# Shaping an antibody against a DNA repair methyltransferase

The target was the methylated-DNA--[protein]-cysteine S-methyltransferase of Methanosarcinaceae. Its site combined a helical surface, where glutamates surrounded a small hydrophobic patch, with loops bearing both acidic and basic residues.

Target sequence: MSTVRIDLLCQDFVKYISGRKRDFSEYDLDLSHLTEFEQMVLNETREIPYGETITYSELAKRIKKPRASQAVGKVLSKNPYPIVIPCHRVVSKSGLGGFGGGFNPQKLEEKKKLIELEKNYKKDKI

Starting antibody Fv: VH: QVQLVQSGAEVKKPGASVKVSCKAFGYNFTKHYIHWVRQAPGQGLEWVGWINPKFGLDRYAQKFQGRVTMTRDTSISTAYMELSRLRSDDTAVYYCARVVKRDGKRDVSWGQGTMVTVSS VL: DIQMTQSPSSVSASVGDRVTIACQASQYIHYKLNWYQQRPGKAPQLLIYAADRLRSGVPSRFSGSGSGTDFTLTINSLQPEDFATYYCQQYNSYPFTFGGGTKLEIK

Antibody residues carry the prefix H: or L: for the heavy or light chain, target residues have no prefix, and numbering is sequential along each chain. All structures and outcomes were computed rather than measured, so real binding may differ.

## Candidate 1

The substitutions were F to Y at position H:55 and Y to H at position L:91. Their predicted effect on affinity was strongly detrimental. H:F55, in CDR-H2, had rested against E36, Q39 and M40, whereas L:Y91 in CDR-L3 only grazed E26. An added hydroxyl may have been unwelcome beside M40, but the variant could not be placed reliably, and neither change was isolated. The starting antibody remained the working design.

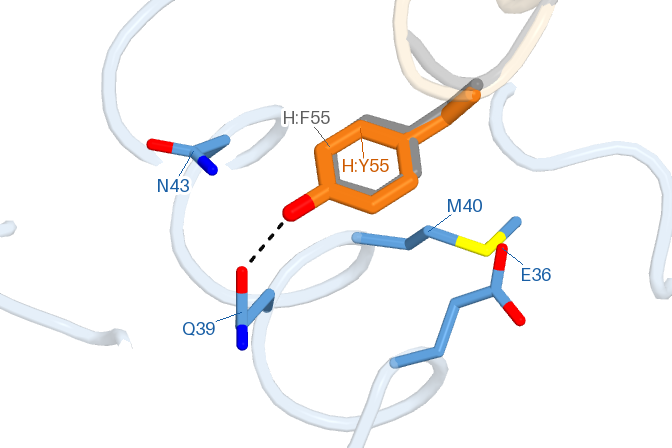
F to Y at H:55 near E36, Q39, M40 and N43, with the old side chain gray, the new one orange and target residues blue. The close-ups each come from a single predicted structure, whose polar contacts are dashed; a bond that most other predictions lack is treated as absent in the text.

## Candidate 2

Changing R to L at position H:59 and Y to Q at position L:31 was predicted to leave the antibody far less able to bind. H:R59 in CDR-H2 had formed a salt bridge with E44, despite lying near R62, while L:Y31 in CDR-L1 merely brushed D124. No dependable complex emerged, so loss of the bridge was only a plausible cause. Neither substitution was kept.

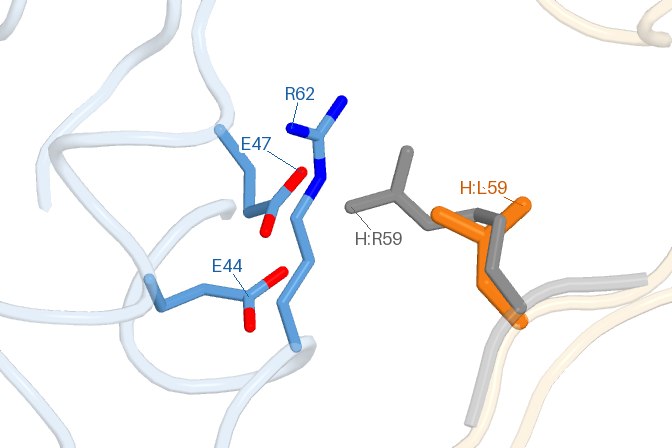
R to L at H:59, overlaid on the earlier pose beside E44, E47 and R62.

## Candidate 3

After G to E at position H:56 and Y to R at position L:94, modelled binding moved downward. H:56 kept its backbone hydrogen bond to K64. In CDR-L3, however, L:R94 gave up the tyrosine's hydrogen bond to E47 and brought positive charge near R62, perhaps an uncompensated repulsion. L:Y28 also lost its packing against Y121. The pair was discarded.

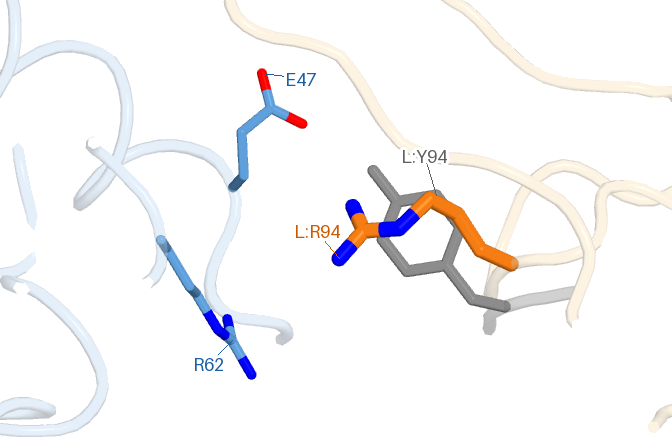
Y to R at L:94, with E47 and R62.

## Candidate 4

With D to R at position H:103 and N to E at position L:92, the antibody was expected to bind more readily. In CDR-H3, H:D103 had made a backbone hydrogen bond with E26 but sat near the similarly charged D28; arginine instead lay against L8 and Y27. L:E92 turned a marginal contact with K21 into a salt bridge.

Better charge matching at either position may have outweighed the loss of the bridge between H:R106 and E26. Both substitutions entered the working design.

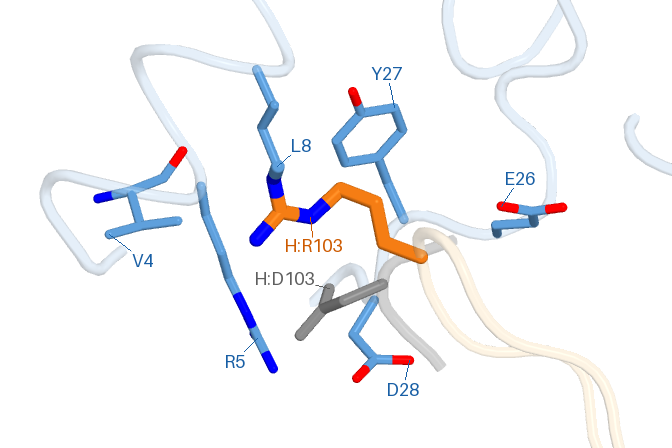
D to R at H:103, among target residues including L8, E26, Y27 and D28.

## Candidate 5

For R to G at position H:102 and Y to V at position L:28, the computed effect on affinity was detrimental. L:Y28 in CDR-L1 had leaned on K123, whereas the shorter valine found no lasting partner. H:102 stayed at the edge of the interface, although glycine might have loosened CDR-H3. Both were dropped.

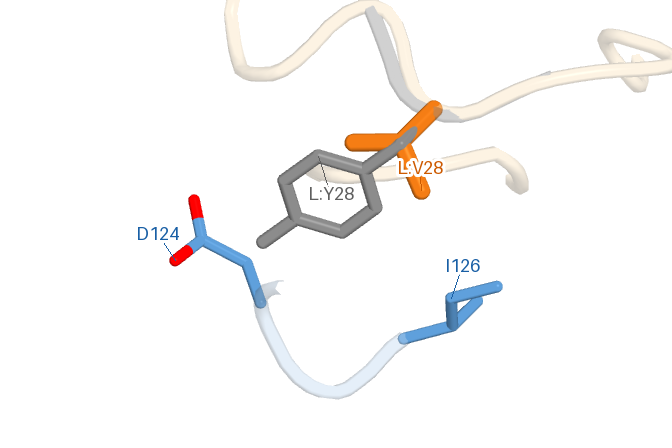
Y to V at L:28 near D124 and I126, with the earlier antibody overlaid on the new pose.

## Candidate 6

The variant with R to Y at position H:103 was predicted to be about as able to bind as the working design. Tyrosine preserved the packing against L8 and Y27 and made a backbone hydrogen bond with E26, while H:L57 lost contact with E44. This suggested that a large packing surface mattered more here than positive charge. Arginine was retained.

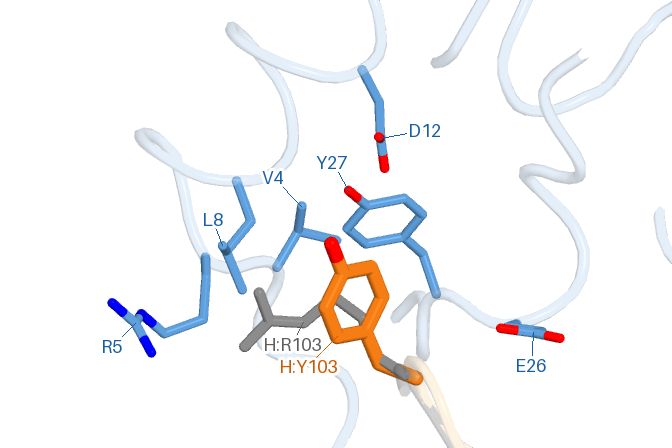
R to Y at H:103, with nearby residues including L8, D12, E26 and Y27.

## Candidate 7

Following L to F at position H:57 and R to S at position H:102, modelled binding fell sharply. H:L57 in CDR-H2 had fitted among M40, E44, I63 and K64. Phenylalanine lost K64, and neighboring H:F55 lost E36, while H:102 still made only glancing contacts. The rigid ring may have fitted poorly, though a cost from the serine could not be excluded. The working design stood.

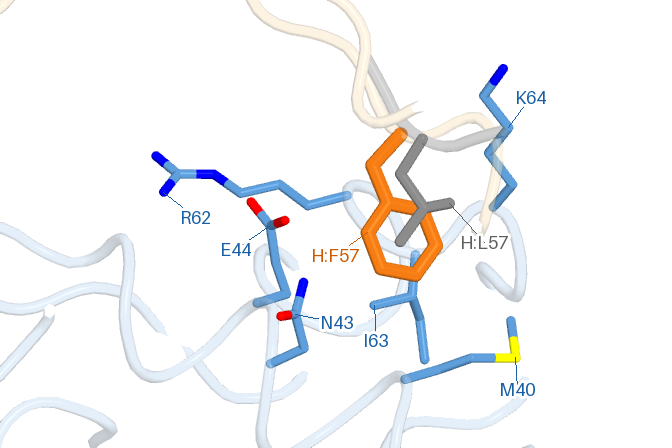
L to F at H:57, in a site including M40, E44, I63 and K64.

## Candidate 8

With F to L at position H:55 alone, the antibody was expected to bind less readily. Leucine still met Q39, M40 and N43 but no longer reached E36, and packing by H:Y33 and H:L57 also diminished. Hydrophobicity alone was apparently insufficient; the broad ring may have helped seat its neighbors. Phenylalanine stayed.

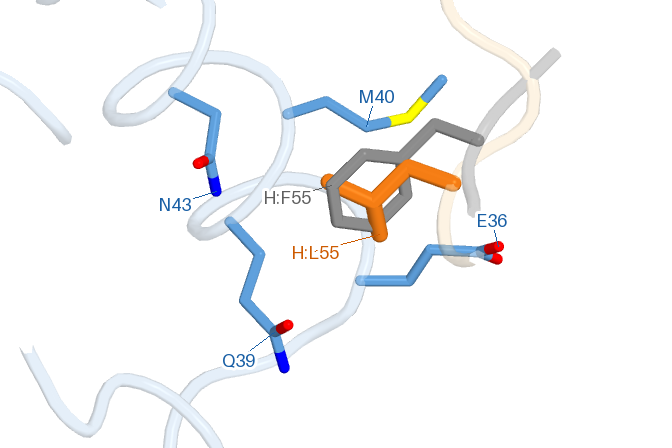
F to L at H:55, beside E36, Q39, M40 and N43.

## Candidate 9

Substituting Y to N at position H:33 and Y to D at position L:31 had a strongly detrimental predicted effect. H:Y33 in CDR-H1 had hydrogen-bonded to N43 and E47 and packed against the latter, while L:Y31 lay against I126. Neither replacement held a steady contact, probably because both were too short, and CDR-H2 lost some packing as well. Both tyrosines were kept.

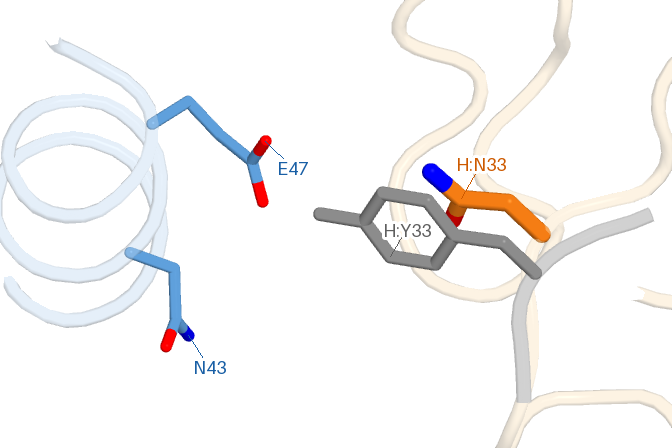
Y to N at H:33, with N43 and E47.

## Candidate 10

The combination of K to R at position H:101 and Y to R at position L:94 was predicted to leave the antibody better able to bind. In CDR-H3, H:101 exchanged a hydrogen bond to S25 for a salt bridge with E47. L:94 went from hydrogen bonding with E47 to forming a salt bridge with it.

L:R94 lay near R62, as in candidate 3, but this time had an acidic partner, so its value may have depended on the surrounding residues. Both arginines joined the working design.

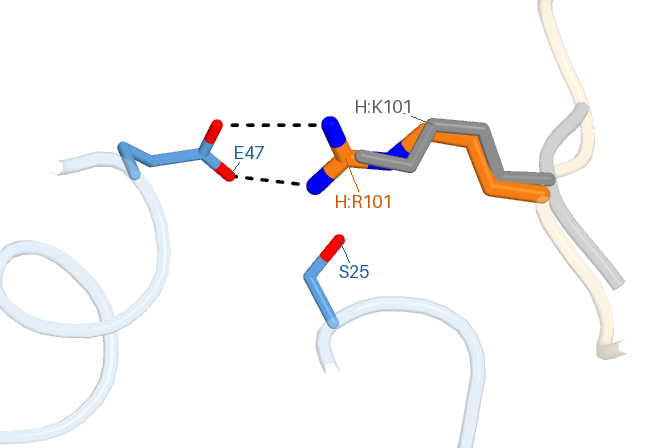
K to R at H:101, with S25 and E47.

## Candidate 11

After F to S at position H:55 and R to V at position L:53, computed binding dropped steeply. H:F55 had covered E36, Q39, M40 and N43, whereas L:R53 in CDR-L2 had no stable contact. Removal of the ring was thus the likelier cause, although the variant's placement was too uncertain to show this. Neither change was adopted.

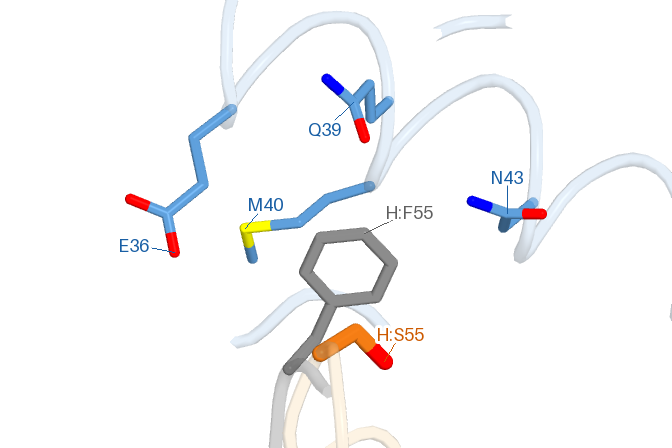
F to S at H:55, overlaid on the earlier pose beside E36, Q39, M40 and N43.

## Candidate 12

Carrying L to Y at position H:57 and Y to A at position L:28, the antibody was expected to bind far less readily. L:Y28 had by then only skimmed K123 and D124, while H:L57 remained nestled against M40, E44, I63 and K64. No trustworthy arrangement was found, but the resemblance to candidate 7 suggested that H:57 accommodated rings poorly. The pair was set aside.

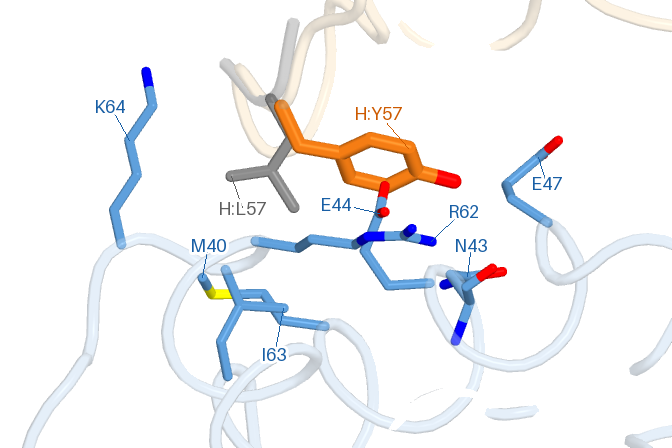
L to Y at H:57, overlaid on the earlier pose near M40, E44, I63 and K64.

## Candidate 13

For E to F at position L:92, the predicted effect on affinity was detrimental. The ring packed against K21 in place of the salt bridge, and L:H30 shifted from K21 to R22. New bridges from H:R106 and L:K32 to E26 apparently did not compensate. K21 seemed better served by an opposite charge, and glutamate was retained.

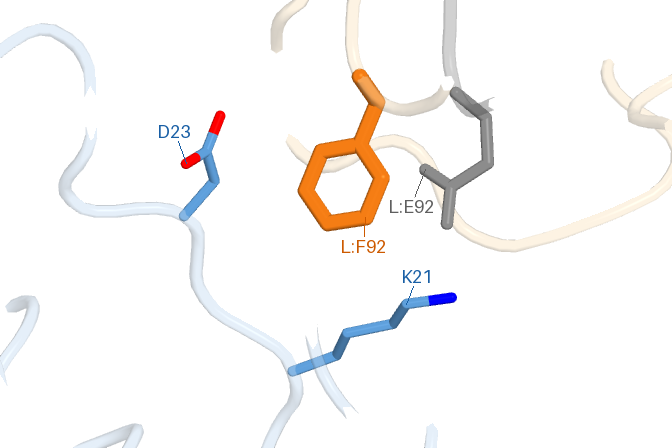
E to F at L:92, with K21 and D23.

## Candidate 14

Changing H to V at position L:30 was predicted to leave the antibody far better able to bind. This CDR-L1 residue packed against K21 both before and after, so its own contacts did not explain the gain. Elsewhere, L:Y28 gained packing with K21, H:R103 met E26, and H:R106 recovered its bridge to E26. The compact valine may have let the loops settle more closely. It was carried forward.

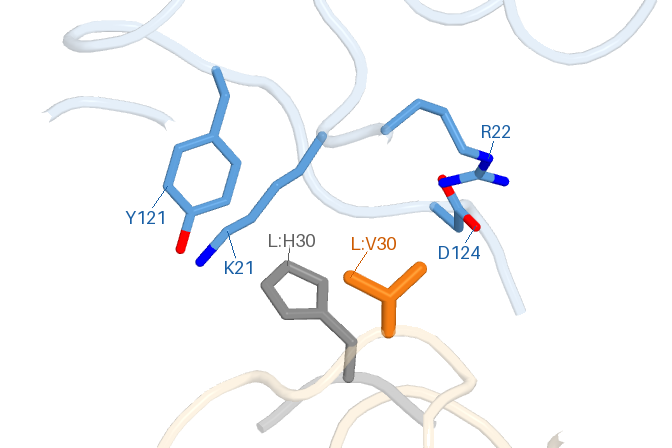
H to V at L:30, with K21, R22, Y121 and D124.

## What the target wanted from a binder

Candidate 14 was the best design overall, with a confidently modelled interface and far better predicted binding than the start. It had acquired H:R101, H:R103, L:V30, L:E92 and L:R94.

Final sequence: VH: QVQLVQSGAEVKKPGASVKVSCKAFGYNFTKHYIHWVRQAPGQGLEWVGWINPKFGLDRYAQKFQGRVTMTRDTSISTAYMELSRLRSDDTAVYYCARVVRRRGKRDVSWGQGTMVTVSS VL: DIQMTQSPSSVSASVGDRVTIACQASQYIVYKLNWYQQRPGKAPQLLIYAADRLRSGVPSRFSGSGSGTDFTLTINSLQPEDFATYYCQQYESRPFTFGGGTKLEIK

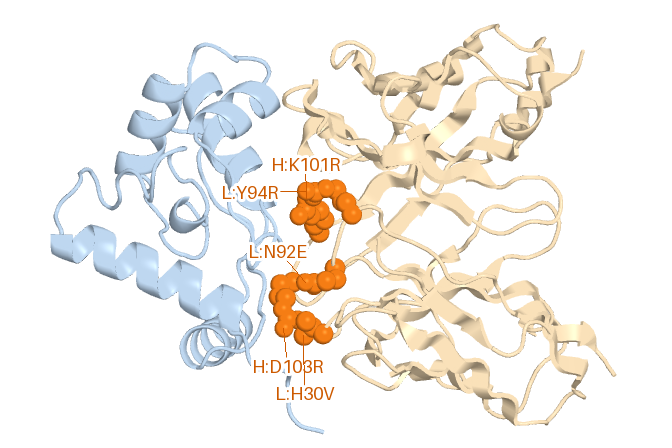
The final complex, with the target pale blue, the antibody pale orange and side chains that differed from the start as orange spheres.

On the helical surface, the predictions favored phenylalanine at H:55 and leucine at H:57 around M40, flanked by H:R59 pairing with E44 and H:D58 with K64. They also favored surrounding E47 with H:Y33 and arginines at H:101 and L:94. Elsewhere, they preferred a large side chain, arginine or tyrosine, at H:103 against L8 and Y27, with glutamate at L:92 and compact valine at L:30 beside K21.

The predictions argued most directly against leucine at H:55 and phenylalanine at L:92. On the less certain evidence of paired substitutions, they also discouraged tyrosine or serine at H:55, rings at H:57, removal of the arginines at H:59 and H:102, and shortening of the tyrosines at H:33, L:28 and L:31.